Biochemist: The target is an alpha/beta fold hydrolase from Bacillota, possibly one domain of it, and the binder is a nanobody. Both are numbered sequentially along the chains shown.
Target sequence: MTVVYEEGLGKEWEARAEYWKNPILELREQYKSAFAKDTVIGQYTFGTEEDAVSPDGYSLDLYYASVIPDYEEKQSDLIFDYQNNVKLYPMFQQYLRDNQPKILAIWGKNDPSFIWKGAEAFAKDVPDAKIVQVNSGHFALENCCQTIAENILAYFE
Starting nanobody: QVKLEESGGGSVQAGGSLRLSCAASGHTSGTLTMGWFRQVPGKEREGVARILGALGYTWYADSVRDRFTISQDNAKNTVYLQMNSLKLEDTAIYYCTLLRLKSPNSYGIERVWGQGTQVTVSS

Co-folded model of the target and the binder:
Amino acid sequence: MTVVYEEGLGKEWEARAEYWKNPILELREQYKSAFAKDTVIGQYTFGTEEDAVSPDGYSLDLYYASVIPDYEEKQSDLIFDYQNNVKLYPMFQQYLRDNQPKILAIWGKNDPSFIWKGAEAFAKDVPDAKIVQVNSGHFALENCCQTIAENILAYFE
Amino acid sequence: QVKLEESGGGSVQAGGSLRLSCAASGHTSGTLTMGWFRQVPGKEREGVARILGALGYTWYADSVRDRFTISQDNAKNTVYLQMNSLKLEDTAIYYCTLLRLKSPNSYGIERVWGQGTQVTVSS
């Protein structure tokens, strides 16, 4: 899922923006708790029915979390670095306007992190973008894979 | 073993407000989300609101969005549902619910239900 519009950033990103402005150790340590086992599994299942997501999806993430040295530090670095992605949003948007690529945006309607408004925003720069909502949270491929595949096949054939 | 105890249900006039509470006790480690479902007799339960406390994520059914607010205490063991601008169609049994890991060594997930509390909205 690709976010290129600030209106697609859910409310949790307000707290992350404060961390970007003031990267003190206390705030960094708070964000490490987001990588706890329960929280990771919760992220995968949030916004969909609990039995719609196979453990296989999040089990791999948890395995890598257990074997990668300094995993939480690396994840905290990625959260901090995301501010650079946000700074690039105007450039991505200009590319979209200039090039008018064929776009299919398929989005979980219940995604609390990258919210639906960000998917709708593609139409501002690419009026012909096809924007499709699926009944899912953030990890839409985990429970909507077949619907996503059908839309891809229908759109690009 | 997790137990959920709801409180705050009752009768209210349309347009009024109620606040439901649900306290989780017992082995609450492994809790993923807490939330509320409701059921009108003869119909299936429907989701009302959910919260993932660790990240502050909230979800609401379309029928209650902007009228109901879910929140959680600092200890993450009690969840609240503030219900404003109540309508006749909000009349239902409201169930507190919790999604959790089946065990510390499992990736399996289970849902735990409270006993339910009646909410009745009258004209």
């Amino acid at each position: 899922m690709t976010v290129v519009y600030e209106e697609g950033l859910g409310k949790e990103w307000e707290a992350r923006a404060e961390y970007w402005k003031n990267p003190i150790l206390e705030l960094r340590e708070q964000y490490k708790s987001a990588f706890a086992k329960d929280t990771v599994i919760g992220q995968y299942t949030f916004g969909t029915e609990e039995d719609a997501v196979s453990p296989d999806g999040y089990s791999l993430d948890l395995y890598y979390a257990s074997v990668i040295p300094d995993y939480e530090e690396k994840q905290s670095d990625l959260i901090f670095d995301y501010q650079n992605n946000v700074k690039l949003y105007p450039m991505f948007q200009q590319y979209l306007r200039d090039n008018q690529p064929k776009i299919l945006a398929i989005w979980g309607k219940n995604d609390p992190s990258f919210i639906w408004k960000g998917a709708e925003a593609f139409a501002k720069d690419v009026p012909d973008a096809k924007i499709v909502q699926v009944n899912s949270g953030h990890f839409a491929l985990e429970n909507c894979c077949q619907t996503i595949a059908e839309n891809i096949l229908a759109y690009f054939e | 073993q997790v137990k959920l105890e709801e409180s705050g249900g009752g009768s209210v006039q349309a347009g009024g407000s109620l606040r439901l509470s649900c306290a989780a006790s017992g082995h609450t480690s492994g809790t993923l989300t807490m939330g509320w479902f409701r059921q009108v007799p003869g119909k299936e339960r429907e989701g009302v609101a959910r919260i993932l406390g660790a990240l502050g994520y909230t979800w609401y059914a379309d029928s209650v969005r902007d009228r109901f607010t879910i929140s959680q205490d600092n200890a993450k063991n009690t969840v609240y549902l503030q219900m404003n601008s109540l309508k006749l169609e909000d009349t239902a049994i409201y169930y507190c619910t919790l999604l959790r890991l089946k065990s510390p060594n499992s990736y399996g997930i289970e849902r735990v239900w409270g006993q339910g509390t009646q909410v009745t909205v009258s004209s």
Everything we discuss, structures and effects alike, is computed by a prediction model rather than measured, and real binding may differ.

Biochemist: The first mutant combines Leu52 to Val and Thr58 to Glu in CDR2 with Ile109 to Thr in CDR3. In the starting design, Leu52 rests against the target's Gly42 and Phe46, Thr58 grazes Phe46, and Ile109 lies against the target's Ile41 and Tyr58. True or false: mutant and start bind about equally?

Structural biologist: False; the mutant is predicted to bind far worse, so the start remains the best design so far. The model can't place the mutant reliably, so there are no new contacts to read. All three substitutions trim or replace greasy contact, which may be the trouble, but the trio can't be split.

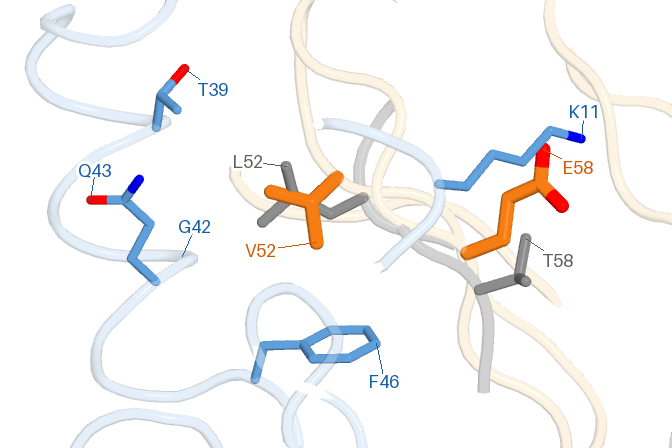
Close-up of Leu52 to Val and Thr58 to Glu near the target's Thr39, Gly42, Gln43 and Phe46, with old side chains gray, new ones orange and target residues blue. Here and below, any dashes link polar atoms that lie close in one sampled model; the text follows the consensus of the predictions, so the two can differ.

Biochemist: Now Leu52 to Ser alone. The leucine has the same neighbors as before, the target's Gly42 and Phe46. What does this do to the strength of the complex?

Structural biologist: It weakens it greatly, by prediction, and the substitution is dropped. Again no dependable pose emerges. With only one change, though, the loss belongs to position 52: a small polar serine probably can't replace leucine's greasy contact with Phe46.

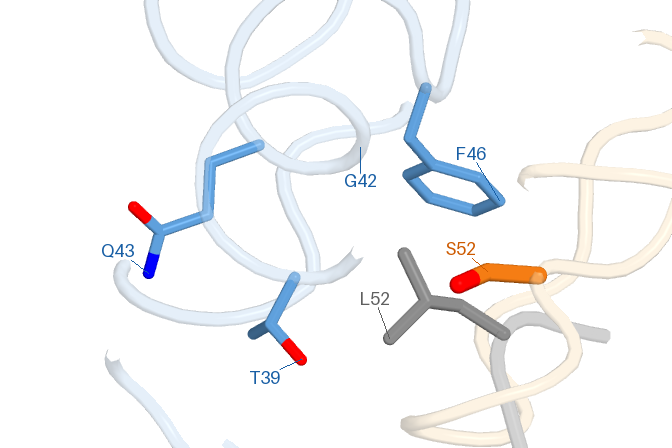
Close-up of Leu52 to Ser, with the target's Thr39, Gly42, Gln43 and Phe46.

Biochemist: Next, Thr31 to Ser in CDR1 with Leu99 to Phe and Ile109 to Thr in CDR3. Thr31 just meets the target's Asp38, Leu99 leans on Glu50, and Ile109 covers Ile41 and Tyr58. How does the mutant compare with the best design so far?

Structural biologist: It is expected to bind comparably, so nothing is carried forward. Ser31 still just meets Asp38, Phe99 shifts to the target's Thr45, and Thr109 keeps only a light touch on Ile41 and Tyr58. Perhaps Phe99's new contact offsets what Thr109 gives up, but the mutant doesn't separate them.

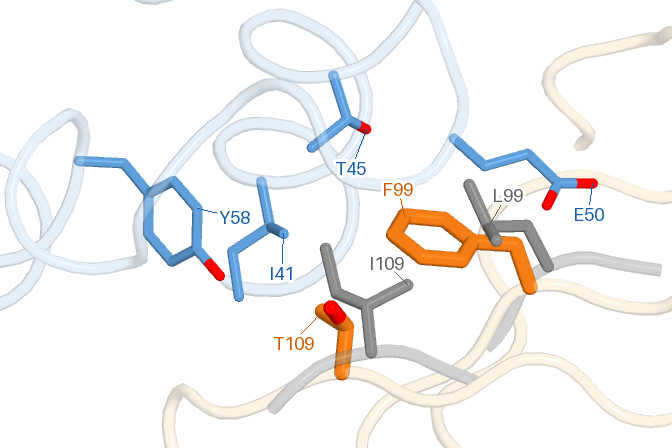
Close-up of Ile109 to Thr and Leu99 to Phe, with the target's Ile41, Thr45, Glu50 and Tyr58.

Biochemist: Leu32 to Ile, in CDR1. The leucine sits against the target's Asp38 and Ile41. Claim: the mutant and the best design so far bind about equally.

Structural biologist: False; the mutant is predicted to bind far better, and Ile32 is carried forward. Yet the isoleucine meets the same two residues, so the contact list doesn't explain the gain. The two side chains are equally greasy and differ only in where they branch, so a better fit in shape is a reasonable guess.

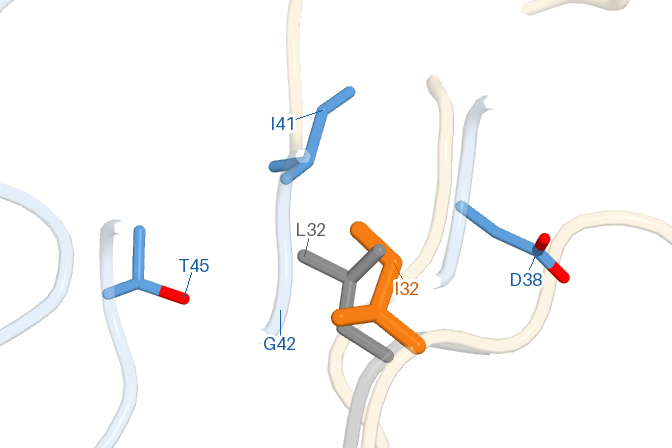
Close-up of Leu32 to Ile, with the target's Asp38, Ile41, Gly42 and Thr45.

Biochemist: Ile51 to Leu, at the start of CDR2. The isoleucine only brushes the target's Phe46. What happens to the strength of the complex?

Structural biologist: The model strengthens it, plainly though not dramatically, and Leu51 is kept. The new leucine also only brushes Phe46. Nothing in the contacts accounts for the improvement; a subtle change in how the loop is supported is possible, but unproven.

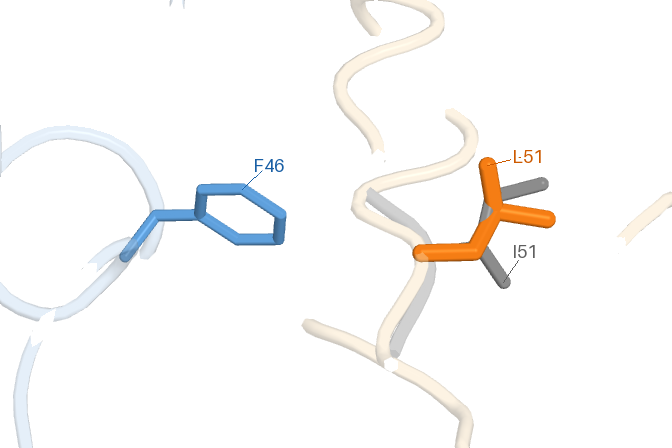
Close-up of Ile51 to Leu beside the target's Phe46.

Biochemist: Thr33 to Ile, back in CDR1. The threonine lies against the target's Phe46. Following this substitution, how does the binder compare with the best design so far?

Structural biologist: It is predicted to bind worse, so Thr33 stays. Ile33 still lies against Phe46, so the listed contacts don't show why. Isoleucine does lack threonine's hydroxyl, and losing that polar group may matter here.

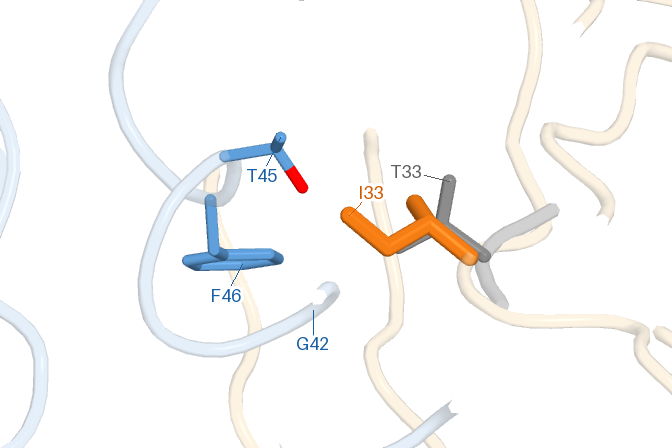
Close-up of Thr33 to Ile, with the target's Gly42, Thr45 and Phe46.

Biochemist: Three together: Ala54 to Ser and Leu55 to Val in CDR2, and Ser106 to Gly in CDR3. Ala54 touches the target's Thr39, Leu55 sits among Ala34, Thr39 and Gln43, and Ser106 skims Lys37. True or false: this mutant binds about as well as the best design so far?

Structural biologist: False; it is predicted to bind far worse, and all three are dropped. The model offers no trustworthy placement, so the new contacts are unknown. Valine is smaller than leucine and may fill the space by Ala34 less well, but any of the three could be responsible.

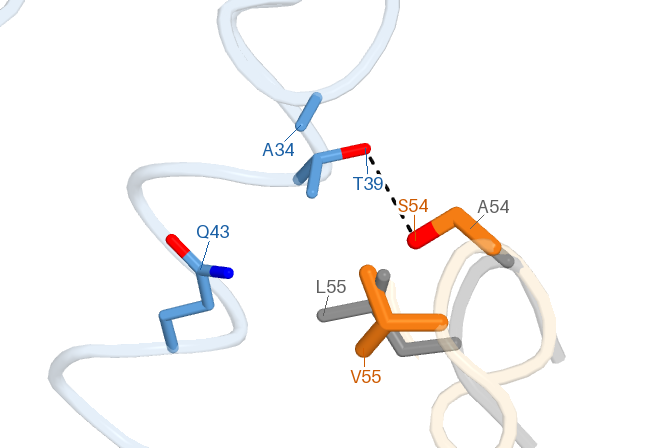
Close-up of Leu55 to Val and Ala54 to Ser, with the target's Ala34, Thr39 and Gln43.

Biochemist: Arg50 to Asp, in CDR2. This arginine rests on the target's Phe46 and forms a salt bridge with Glu49. What does reversing its charge do to the complex?

Structural biologist: Nothing notable, according to the model, and Arg50 stays. Asp50 still rests on Phe46, but the salt bridge is gone. The bridge to Glu49 was probably worth little overall, perhaps because charged groups at a surface also interact well with water.

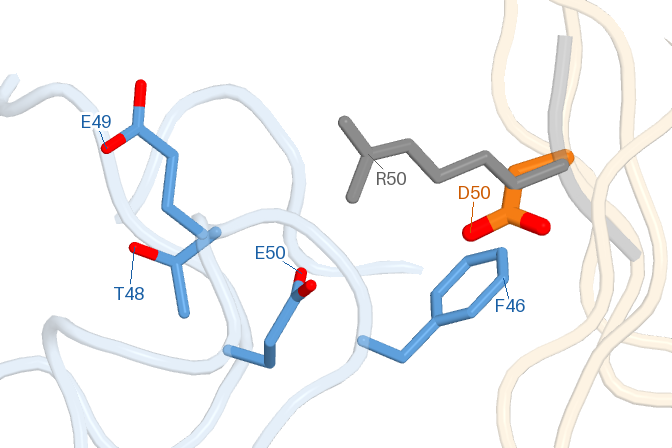
Close-up of Arg50 to Asp, with the target's Phe46, Thr48, Glu49 and Glu50.

Biochemist: Another trio: Thr33 to Trp in CDR1, with Ala54 to Pro and Tyr57 to Trp in CDR2. Thr33 lies against the target's Phe46 and Ala54 against Thr39. Tyr57 hydrogen-bonds to Glu12 and also covers Phe46 and Pro112. How does the mutant compare?

Structural biologist: It is predicted to bind better than the best design so far, and all three are carried forward. Trp33 stays on Phe46 and adds a hydrogen bond to Thr45. Pro54 keeps Thr39. Trp57 keeps its earlier contacts and extends to Gln43 and Ser113. Elsewhere, Leu52 reaches Gln43 and Leu99 reaches Thr45, while Arg50 loses its salt bridge with Glu49. The larger aromatic surface probably helps, though the trio can't be divided.

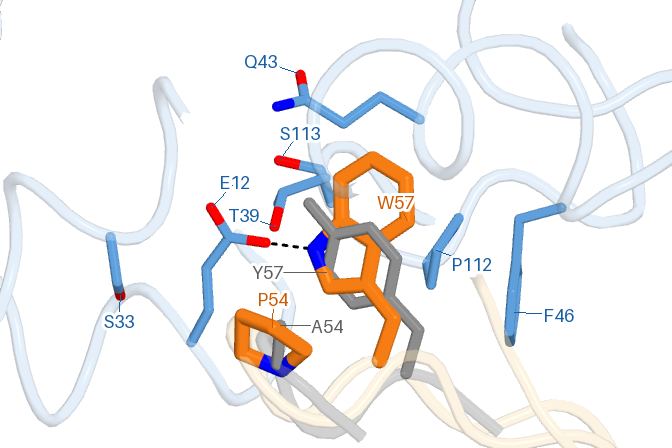
Close-up of Tyr57 to Trp and Ala54 to Pro, with the target's Glu12, Ser33, Thr39, Gln43, Phe46, Pro112 and Ser113.

Biochemist: Ile32 to Arg, at the CDR1 position changed earlier. Ile32 sits against the target's Asp38 and Ile41. Claim: an arginine here binds about equally, given that Asp38 is acidic.

Structural biologist: False; the mutant is expected to bind far worse, and Ile32 stays. Arg32 only skims Asp38, forms no salt bridge and leaves Ile41. The binder's Trp33 also loses its hydrogen bond to Thr45, and Tyr107 lets go of Lys37. A charged side chain is likely a poor substitute for a greasy one beside Ile41.

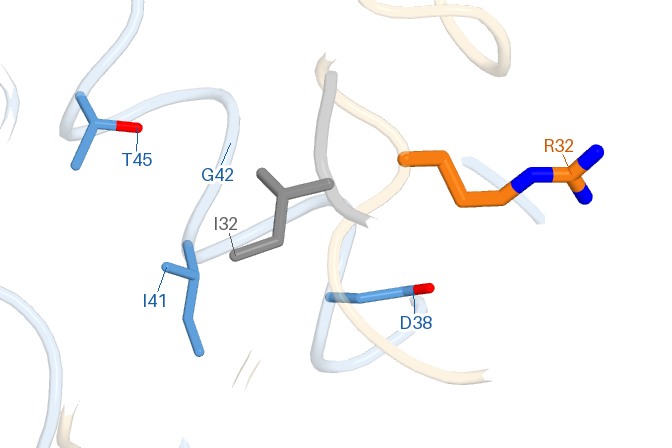
Close-up of Ile32 to Arg, with the target's Asp38, Ile41, Gly42 and Thr45.

Biochemist: Ile32 to Val, with Pro54 to Leu and Leu55 to Trp in CDR2. Ile32 contacts the target's Asp38 and Ile41, Pro54 contacts Thr39, and Leu55 contacts Ala34, Thr39 and Gln43. What does this set do to the strength of the complex?

Structural biologist: It weakens it greatly in the prediction, and none of the set is kept. Oddly, Trp55 gains contacts, reaching the target's Arg16 and Phe35 and hydrogen-bonding to the backbone of Ala34. Val32 holds both its neighbors, while Leu54 only grazes Ala34 and Thr39. The contacts don't explain so large a loss, and the culprit can't be singled out.

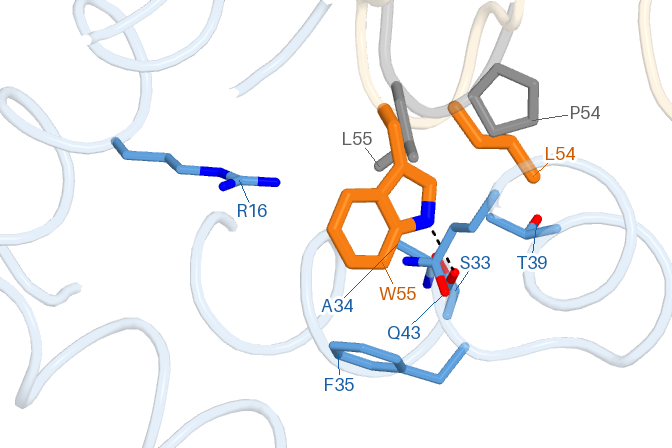
Close-up of Leu55 to Trp and Pro54 to Leu, with the target's Arg16, Ser33, Ala34, Phe35, Thr39 and Gln43.

Biochemist: Tyr107 to Ile, in CDR3. The tyrosine's side chain covers the target's Lys37, Ser59 and Leu62, and its backbone hydrogen-bonds to Tyr58. Following the substitution, how does the binder compare?

Structural biologist: It is predicted to bind comparably to the best design so far, so Tyr107 remains. Ile107 gives up the side-chain contacts but keeps the backbone hydrogen bond to Tyr58. That suggests the tyrosine side chain adds little here.

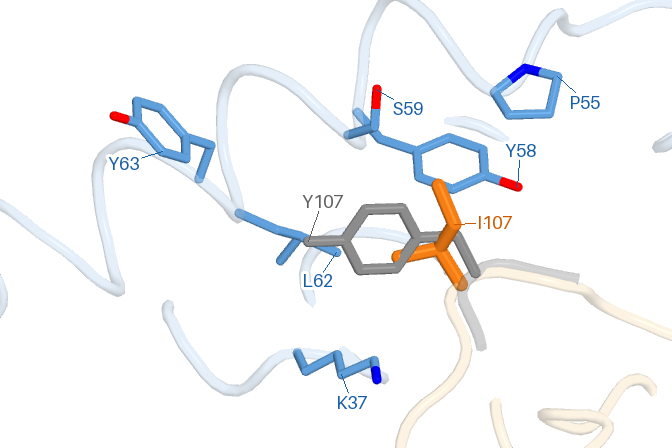
Close-up of Tyr107 to Ile, with the target's Lys37, Pro55, Tyr58, Ser59, Leu62 and Tyr63.

Biochemist: Thr58 to Pro in CDR2, with Tyr107 to Lys and Arg111 to Ser in CDR3. Thr58 grazes the target's Phe46 and Pro112, Tyr107 has the contacts just described, and Arg111 forms a salt bridge with Glu50. True or false: about equal binding?

Structural biologist: False; the mutant is predicted to bind far worse, and all three are dropped. Its pose is too uncertain to yield contacts. Lys107 would bring positive charge near the target's Lys37, and Ser111 can't form the salt bridge to Glu50. Either could hurt, but nothing here isolates them.

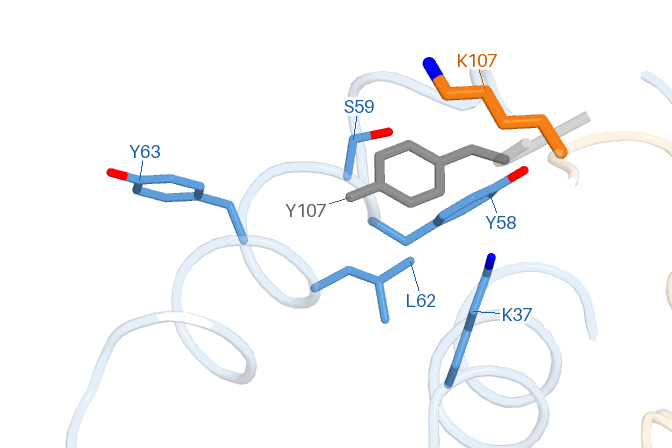
Close-up of Tyr107 to Lys, with the target's Lys37, Tyr58, Ser59, Leu62 and Tyr63.

Biochemist: Arg50 to Thr in CDR2, with Leu101 to Ile and Ile109 to Tyr in CDR3. Arg50 now hydrogen-bonds to the backbone of the target's Thr45, Phe46 and Thr48 and rests on Phe46. Leu101 sits on Lys37, and Ile109 on Glu50. What does this mutant do to the complex?

Structural biologist: Nothing notable is predicted, and the best design so far is unchanged. Thr50 keeps Phe46 but loses the hydrogen bonds, and Ile101 makes only light contacts. Tyr109 reaches Ile41, Thr45, Val53 and Tyr58, and hydrogen-bonds to the backbone of Val53. The large tyrosine's gains may balance the losses, though that is only an inference.

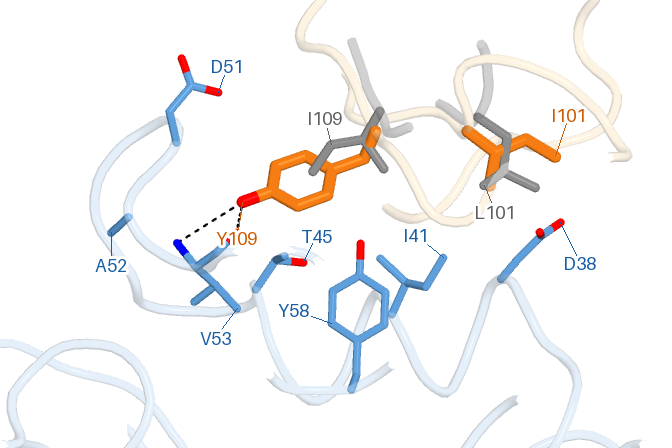
Close-up of Ile109 to Tyr and Leu101 to Ile, with the target's Asp38, Ile41, Thr45, Asp51, Ala52, Val53 and Tyr58.

Biochemist: Leu99 to Lys, in CDR3. The leucine touches the target's Thr45 and Glu50. With an acidic neighbor, how does a lysine compare?

Structural biologist: It is predicted to bind worse than the best design so far, so Leu99 stays. Lys99 does form a salt bridge with Glu50, but it leaves Thr45. Further off, Trp33 loses its hydrogen bond to Thr45 and Tyr107 its backbone bond to Tyr58. The new charge pair apparently doesn't repay those losses.

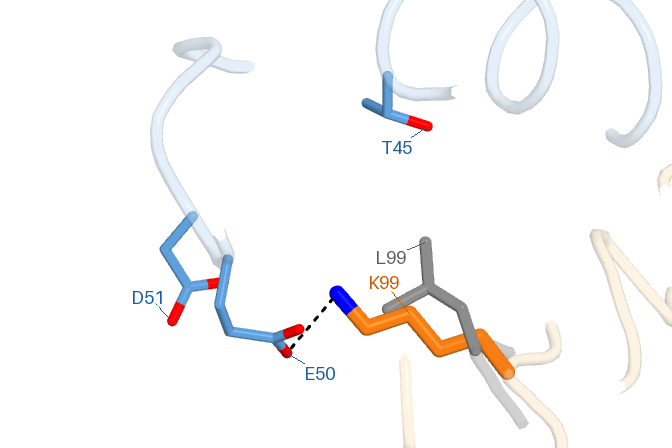
Close-up of Leu99 to Lys, with the target's Thr45, Glu50 and Asp51.

Biochemist: Asn105 to Gln, also in CDR3. The asparagine just reaches the target's Lys37. Claim: the two bind about equally.

Structural biologist: True, by prediction; they bind about equally, and Asn105 is retained. Gln105 also just reaches Lys37. The side chains share the same amide chemistry and differ by a little length, so a small effect is unsurprising.

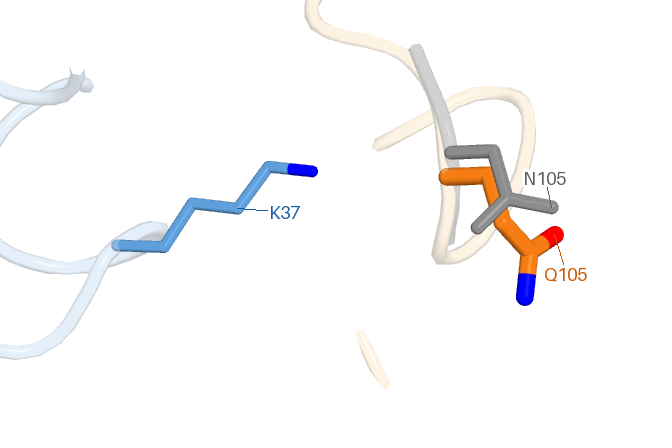
Close-up of Asn105 to Gln beside the target's Lys37.

Biochemist: Which design finishes as the best overall?

Structural biologist: The one carrying Leu32 to Ile, Thr33 to Trp, Ile51 to Leu, Ala54 to Pro and Tyr57 to Trp. It is predicted to bind far better than the start, with a confidently modelled interface.
Final nanobody: QVKLEESGGGSVQAGGSLRLSCAASGHTSGTIWMGWFRQVPGKEREGVARLLGPLGWTWYADSVRDRFTISQDNAKNTVYLQMNSLKLEDTAIYYCTLLRLKSPNSYGIERVWGQGTQVTVSS

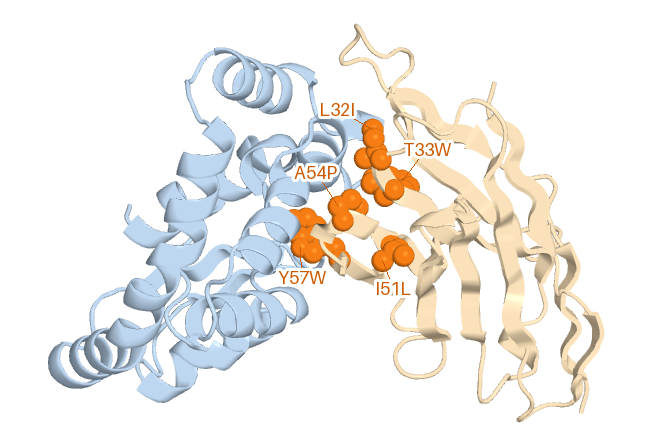
The whole final complex, target pale blue and binder pale orange, with the side chains that differ from the start shown as orange spheres.

Biochemist: So what does this target want from a binder?

Structural biologist: The predictions favor a greasy, partly aromatic surface built around the target's Phe46. Position 52 needs leucine: serine alone is very damaging, and valine fails in a combination. Position 32 favors isoleucine beside Ile41; arginine is a clear thing to avoid there. Tryptophans at 33 and 57, with proline at 54, succeed as a set, so their separate worth is unknown, while isoleucine at 33 is unfavorable.

Biochemist: And the remaining positions?

Structural biologist: Leucine at 51 helps for reasons the contacts don't reveal. Leucine looks safest at 55, though its two replacements were tested only in company. At 99, keep a greasy side chain: lysine loses out despite gaining a salt bridge. Positions 50 and 105 look tolerant, as does 107 toward isoleucine, while lysine at 107 appears only in a failed trio. Keeping Arg111 opposite Glu50 is sensible, but its value was never isolated. Above all, the predictions warn against trading a well-placed greasy contact for a charge just because an acidic residue is nearby.